# Swapping side chains in a minibinder for a Plectosphaerella nucleoside triphosphate hydrolase

The target, a P-loop containing nucleoside triphosphate hydrolase from Plectosphaerella, or possibly one domain of it: MTVVRYIFINGYPGVGKLTIAKELQRLIPGSQVLDYNTMLDMIPSTMPVDSPEYNAKRSAVRGDFLDAAAQLDYTRRLTWIFTDVLYADEAGGKGAREYQTAAHARGVQFWPVVLECDEDMNEARLEMVEKFAEQREDVEGLRKIRGEKKLHSFGEGGDEELKMDVTRMMPDEAAWKIFEHMREGFVWGTAAASSS

The 90-residue starting binder: MPLTEEERERRRERRRVKRELRRMIDEGDPDVIRPLRRLFRQFDDVASDDMEEFKADAKRYLDRFDDDDLYAFYEMARVIVLHERRRRRR

Folding the sequences together gives this model.
């Protein structure tokens, strides 16, 4: 495949976003993963989570990485697989639209994915999945988040959003379903865009 | 077969980028190294809990990147370094 895409994988902490993203990268030659935890590592730990300052900083860091992905010929040739945790609130909606706007500004396809998962399986994955040096949420925090916040969704008016229940999926199966979704969806911006 | 001027320029740029990345790895403080380590894990499975093993593995891996991965990694690594420089300027 020579078509460049931005793929955006949204889901609650611990659901398996990075694992699925890396499996998807194996299926797409010329792709790379950018995990949201790299961006969060750049936010001072003294800054209160969800404060206006925290959200502004998170947005600024995200913008810098999105600019880098669009800046040079060799970053522009790659399909980028982004992960994030973005909720259905003002900050989350803005963050999700930043990925979408970056794709549209470049004229590349945008493929939003929402990973859905039953609470018990999400909690089990949070406990069992090896995380980088720090866990940002424990099981009690995850329960509170899931009870109070819904994941962002572009809904019917957005790009070809895939909502996928991964409760009973292995990561490679989930990645394959995302891959097939994009193959069955129409390729945006190619010479065959007219479809006729 | 002699290299064209374009090919020589590309080889010089590749070497320059590798030197700069090695410098970032060797000289980075914790605020740079933590996100840089995560970035490496996203490009490959370079993942050692020991910092010295991580640094050694990361530098060896740079020699194995193809051009697209090398320059993409470099551009993302520059975001980390420049962002941390801005944060510390006062």
């Amino acid at each position: 495949m020579t078509v460049v895409r931005y793929i955006f994988i949204n889901g609650y902490p611990g659901v398996g976003k990075l694992t699925i993203a890396k499996e998807l990268q194996r299926l797409i030659p010329g792709s790379q993963v950018l995990d949201y935890n790299t961006m969060l590592d750049m936010i001072p730990s003294t800054m209160p989570v969800d404060s206006p300052e925290y959200n502004a900083k998170r947005s600024a860091v995200r913008g810098d990485f999105l600019d880098a992905a669009a800046q040079l010929d060799y970053t522009r040739r790659l399909t980028w697989i982004f992960t994030d945790v973005l909720y259905a609130d003002e900050a989350g909606g803005k963050g999700a639209r930043e990925y979408q706007t970056a794709a549209h500004a470049r004229g590349v396809q945008f493929w939003p994915v929402v990973l859905e998962c039953d609470e018990d399986m999400n909690e089990a994955r949070l406990e069992m999945v090896e995380k980088f040096a720090e866990q940002r949420e424990d099981v009690e925090g995850l329960r509170k988040i899931r009870g109070e916040k819904k994941l962002h969704s572009f809904g019917e008016g957005g790009d070809e959003e895939l909502k996928m229940d991964v409760t009973r999926m292995m990561p490679d199966e989930a990645a394959w379903k995302i891959f097939e979704h994009m193959r069955e969806g129409f390729v945006w911006g190619t010479a065959a865009a007219s479809s006729s | 077969m002699p290299l064209t001027e374009e090919e020589r320029e590309r080889r010089r740029e590749r070497r320059r980028v590798k030197r700069e990345l090695r410098r970032m790895i060797d000289e980075g403080d914790p605020d740079v190294i933590r996100p840089l380590r995560r970035l490496f894990r996203q490009f490959d499975d370079v993942a050692s809990d020991d910092m010295e093993e991580f640094k050694a593995d990361a530098k060896r891996y740079l020699d194995r990147f193809d051009d697209d991965d090398l320059y993409a990694f470099y551009e993302m690594a520059r975001v980390i370094v420049l962002h941390e420089r801005r944060r510390r300027r006062r």

The binder's second helix lay along target N37, T38, D41 and M42 and reached the strands carrying Q32 to D35 and W80. Its fourth helix covered a largely hydrophobic patch around target F65, A68 and W80. Charged target residues, including K22, R26, D64 and R77, lined the rim.

All structures and outcomes here are model predictions, untested by experiment. Each round altered the best design so far and was compared with it.

## Round 1: R38->Y and F43->V

Binder R38 formed a salt bridge with target D41 and touched N37 and T38, while binder F43 rested against target Q32 and W80. Introducing R38->Y and F43->V gave a large decline in predicted binding.

No reliable pose emerged. Tyrosine lacks arginine's charge and valine lacks phenylalanine's reach, so either swap could have removed an anchor.

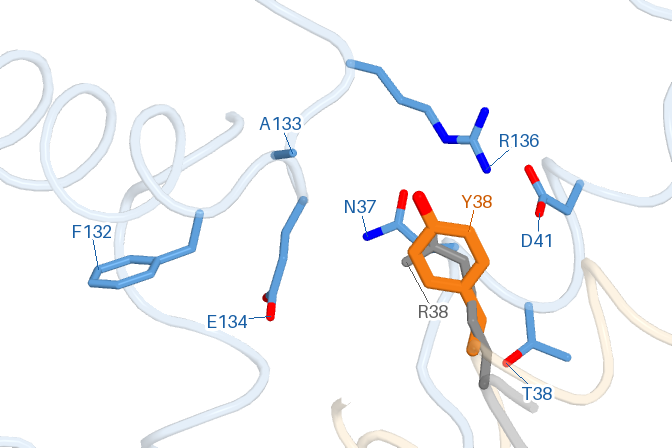
R38->Y near target N37, T38, D41 and E134, with the old side chain gray, the new one orange and target residues blue. Only one of the repeated predictions is pictured each time, with dashes for its possible hydrogen bonds; only those that persist from model to model count as bonds in the text.

## Round 2: F43->P and E75->N

Binder F43 met target Q32 and W80, and binder E75 lay against target A68, L72 and T75. On this prediction, F43->P with E75->N would make binding much weaker.

The complex again could not be placed with confidence. Proline removes the aromatic ring and may distort the helix, while asparagine offers little to a nonpolar surface.

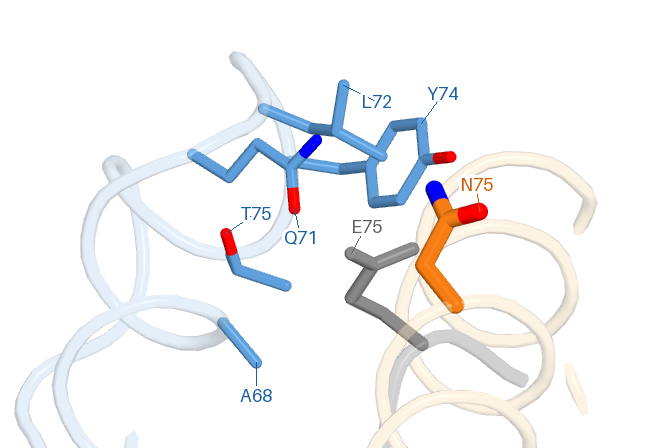
E75->N near target A68, L72 and T75, with the variant laid onto the earlier design's pose.

## Round 3: D44->E and M76->E

Binder D44 only grazed target K22, whereas binder M76 nestled among target F65, A68, A69 and W80. The binder was changed by D44->E and M76->E, and severe impairment of modelled binding followed.

E44 found no lasting partner, and E76 touched just Q32 and W80. A carboxylate probably suited the hydrophobic patch poorly.

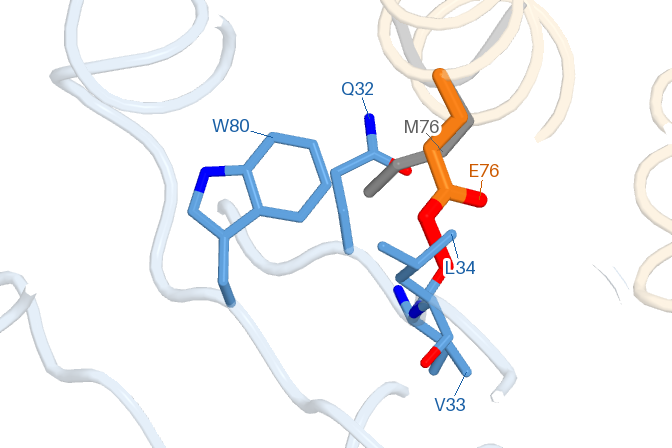
M76->E near target Q32, L34 and W80, with the old binder laid onto the new pose.

## Round 4: E75->V and R78->K

Binder E75 touched target A68, L72 and T75, and binder R78 had no consistent contact. Introducing E75->V and R78->K brought an improvement in predicted binding.

V75 kept those neighbours and added target Q71, which K78 brushed. Valine plausibly matched this surface better than a charged side chain, although the swaps were not separated. Both were carried forward.

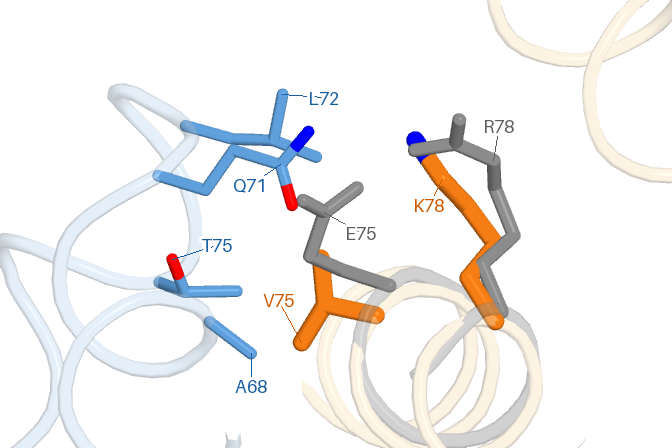
E75->V and R78->K near target A68, Q71, L72 and T75.

## Round 5: Y71->F and I80->V

Binder Y71 leaned on target L72 and Y74, and binder I80 on target M42. According to the model, Y71->F with I80->V would make binding far weaker.

F71 retained only Y74. V80 still reached M42, but binder P35 lost target D41 and M42. Trimming a hydroxyl and a methyl group may have loosened the fit, though the contacts hardly explain so large a drop.

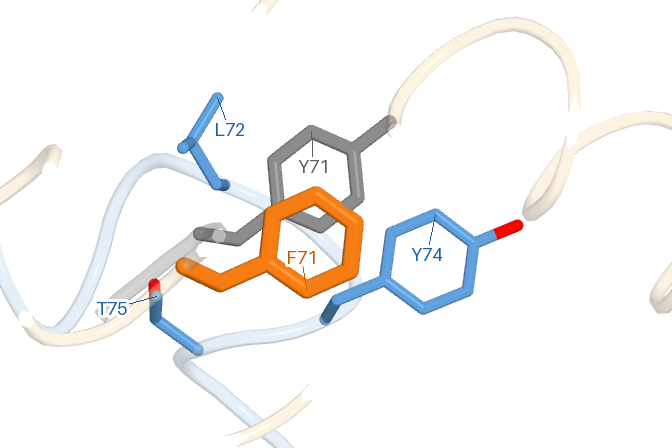
Y71->F near target L72, Y74 and T75.

## Round 6: M76->H and V79->S

In the best design so far, binder M76 contacted target L34, F65 and W80, and binder V79 contacted target D64 and F65. The swaps were M76->H and V79->S. What followed for computed binding was heavy impairment.

No trustworthy pose was found. Two more polar side chains probably left target F65 without suitable hydrophobic cover.

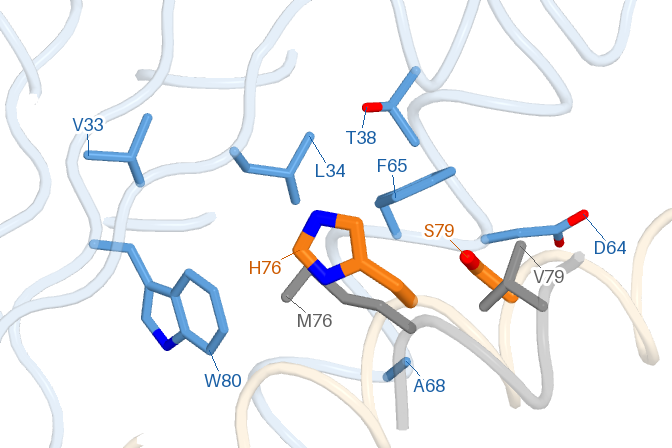
M76->H and V79->S near target L34, D64, F65 and W80.

## Round 7: Q42->S and A47->V

Binder Q42 hydrogen-bonded to target T38 and to the backbone of V33 and D35. Binder A47, in a loop, made no regular contact. With Q42->S and A47->V came a gain in predicted binding.

S42 kept only the D35 bond, and V47 stayed clear of the target. However, binder L39 now packed against target T38 and shared a backbone hydrogen bond with it, and binder R38 bonded to the backbone of target E134. The shorter serine may have let the helix settle closer, but a contribution from V47 could not be excluded. Both swaps were kept.

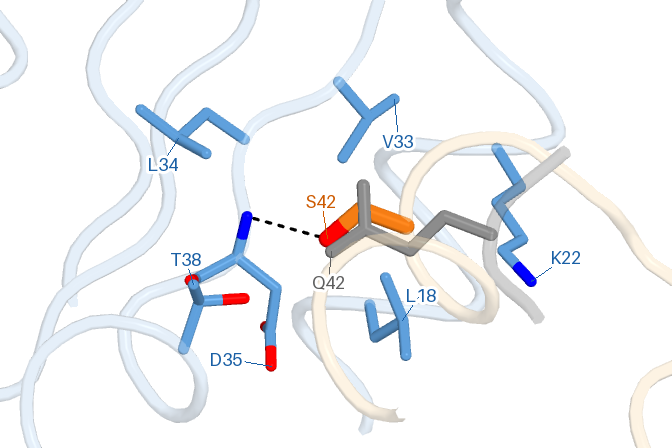
Q42->S near target V33, L34, D35 and T38.

## Round 8: E9->K and H83->Q

Binder E9 had no settled partner, while binder H83 packed against target M42 and K57. On this prediction, E9->K with H83->Q would make binding weaker.

K9 skimmed target D73. Q83 hydrogen-bonded to target K57 and D64 and touched V61, but left M42. The pose shifted, pulling binder P35 off target D41 and M42, and the new bonds apparently did not compensate.

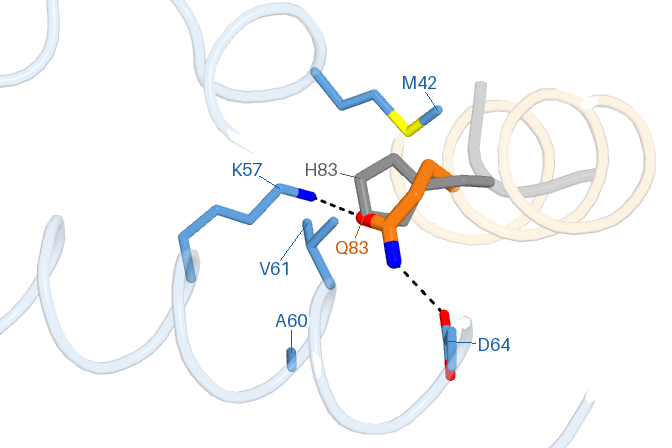
H83->Q near target M42, K57, V61 and D64.

## Round 9: D29->N and H83->Q

Binder D29 lay in a loop without stable target contact, and binder H83 again started against target M42 and K57. The binder received D29->N and H83->Q, and modelled binding was impaired.

N29 remained unengaged, while Q83 repeated its contacts and P35 its losses. Similar results with different companion swaps pointed to H83->Q, suggesting that the histidine ring helped hold the binder over M42.

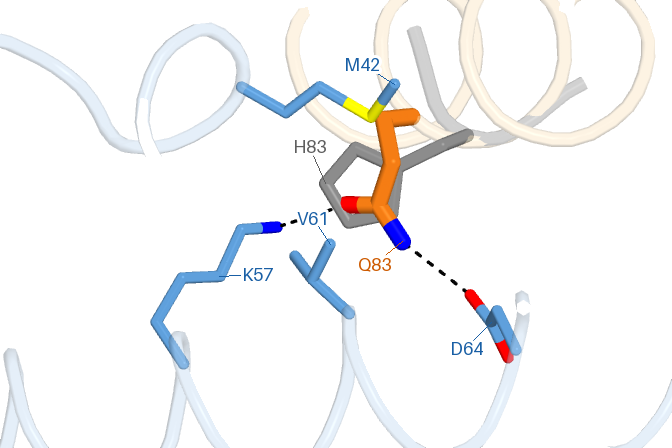
H83->Q near target M42, K57, V61 and D64.

## Round 10: P35->F and E52->A

Binder P35 fitted against target T38, D41 and M42, and binder E52 had no persistent contact. Introducing P35->F and E52->A produced a steep decline in predicted binding.

A52 was likewise unengaged, and F35 reached only T38. The binder moved, losing the R38 and L39 hydrogen bonds gained earlier. Phenylalanine was probably too bulky for the space proline had filled.

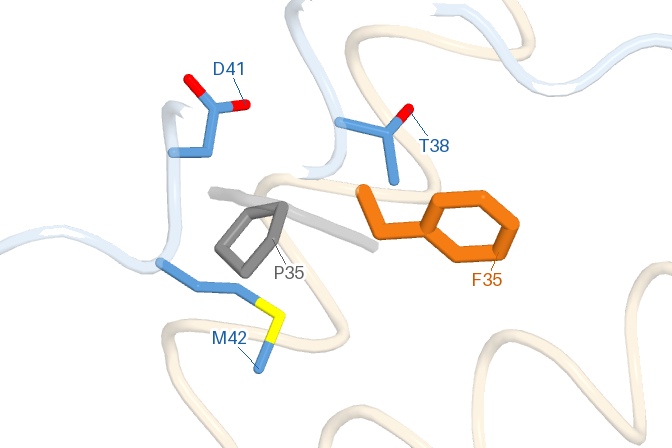
P35->F near target T38, D41 and M42.

## Round 11: R34->K and V79->Y

Binder R34 scarcely met target D41, and binder V79 sat on target D64 and F65. By this calculation, R34->K with V79->Y would make binding much weaker.

K34 packed against D41 and formed a salt bridge with target E134, but Y79 exchanged F65 for A68. Together with the serine variant, this suggested that position 79 needed a compact hydrophobic side chain facing F65.

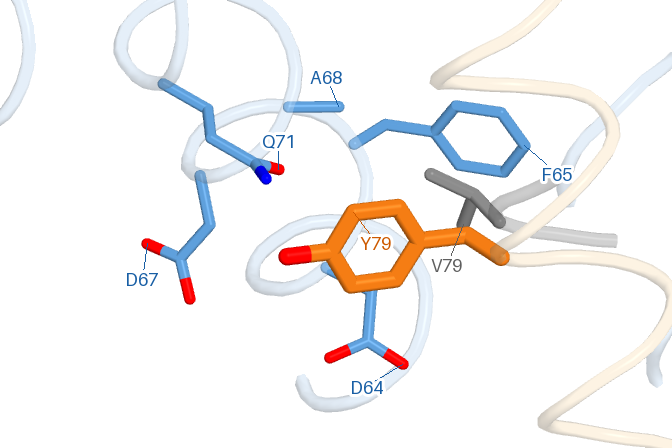
V79->Y near target D64, F65 and A68.

## Round 12: M76->A and R86->H

Binder M76 spanned target F65, A68, A69 and W80, and binder R86 made glancing contact with target D64. The changes were M76->A and R86->H. The predicted consequence for binding was severe impairment.

A76 reached F65 alone, H86 had no steady partner, and the pose shifted. Alanine was hydrophobic but probably too short to fill the patch.

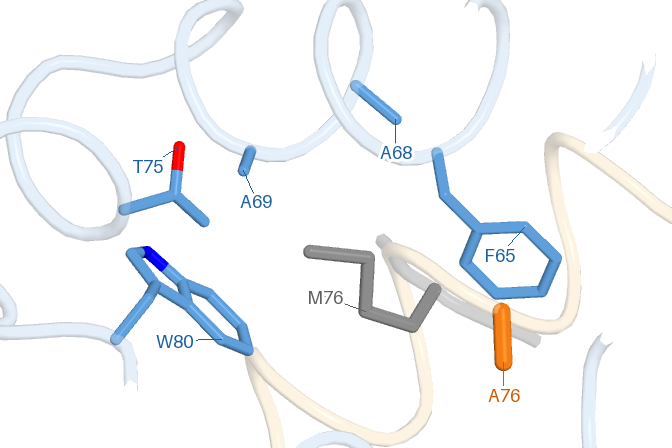
M76->A near target F65, A68, A69 and W80.

## Round 13: L39->H and D44->Q

Binder L39 packed against target T38 and shared a backbone hydrogen bond with it, and binder D44 had a backbone bond with target K22. Introducing L39->H and D44->Q led to a sharp fall in expected binding.

In a displaced pose, H39 only grazed target V33 and Q44 lost its partner. Histidine may have fitted poorly against T38. Alternatively, since glutamate had also made no lasting contact at 44, that loop may have needed the shorter aspartate.

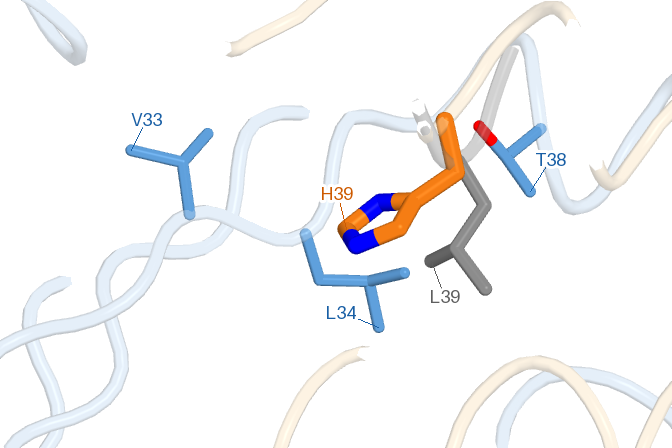
L39->H near target V33, L34 and T38.

## Round 14: R37->V and A72->Y

Binder R37 made no sustained contact, while binder A72 sat against target W80. On this prediction, R37->V with A72->Y would make binding far weaker.

V37 stayed unengaged. Y72 kept W80 and added target Q32 and a hydrogen bond to the V33 backbone, yet the binder shifted and its P35 left target D41 and M42. The large ring likely wedged the partners out of register.

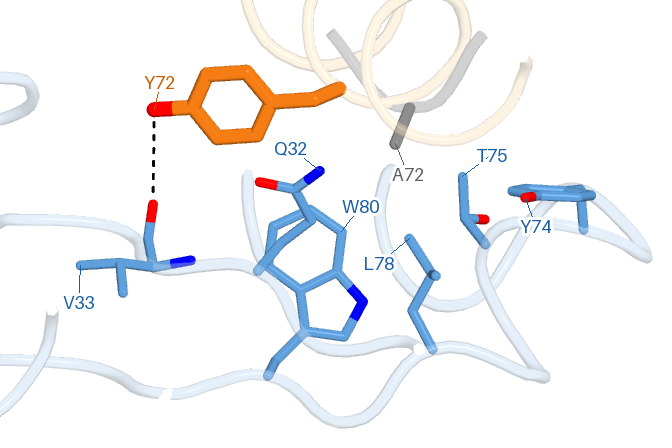
A72->Y near target Q32, V33 and W80.

## Round 15: D49->E and M76->Y

Binder D49 touched target F132, and binder M76 covered target F65, A68, A69 and W80. The binder was changed by D49->E and M76->Y, and a major loss of computed binding followed.

E49 left F132. In a shifted pose, Y76 touched target L34 and F65 and bonded to the V33 backbone, but lost A68, A69 and W80. Charged, polar, small and aromatic replacements had all fared badly, always alongside another swap, suggesting that methionine's flexible hydrophobic chain suited this spot.

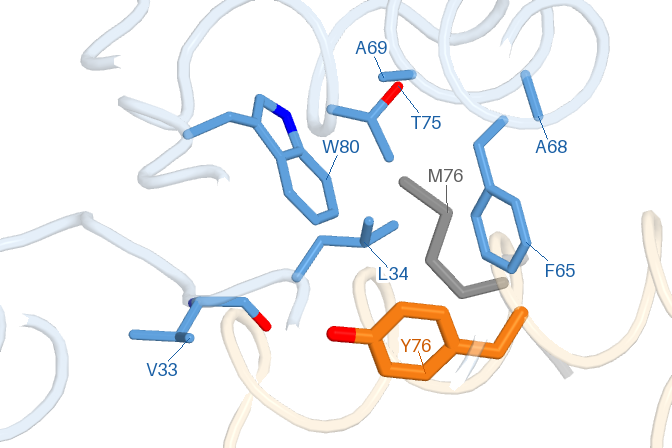
M76->Y near target V33, L34, F65 and W80.

## What this target wants from a binder

The best design overall came from round 7 and carried Q42->S, A47->V, E75->V and R78->K. Its interface was modelled confidently, and it was predicted to bind better than the start.

Its sequence: MPLTEEERERRRERRRVKRELRRMIDEGDPDVIRPLRRLFRSFDDVVSDDMEEFKADAKRYLDRFDDDDLYAFYVMAKVIVLHERRRRRR

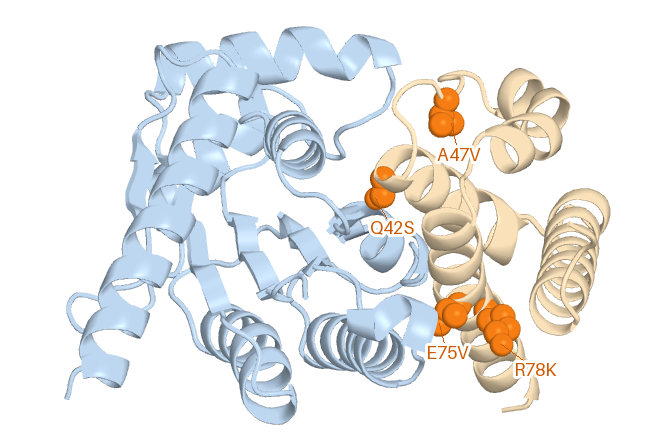
The whole final complex, with the target pale blue, the binder pale orange and side chains that differ from the start as orange spheres.

Because swaps came in pairs, preferences at single positions remained inferences. On the binder's fourth helix, the predictions favored a closely fitted hydrophobic face: flexible M76 among target F65, A68, A69 and W80, small A72 against W80, and compact V75 and V79 alongside. Binder I80 and H83 covered target M42, and binder Y71 met target Y74.

On the second helix, they favored compact P35 against target D41 and M42, positive R38 paired with D41, L39 against T38, small polar S42 at the D35 backbone, and aromatic F43 beside W80. At the rim, binder D45 and D68 supplied negative partners for target K22, R26 and R77, though neither was varied.

The predictions argued against polar or shortened side chains over target F65, and against bulky rings at binder positions 35, 72, 76 and 79. They also disfavored new hydrogen bonds that came at the cost of packing around target M42 and W80.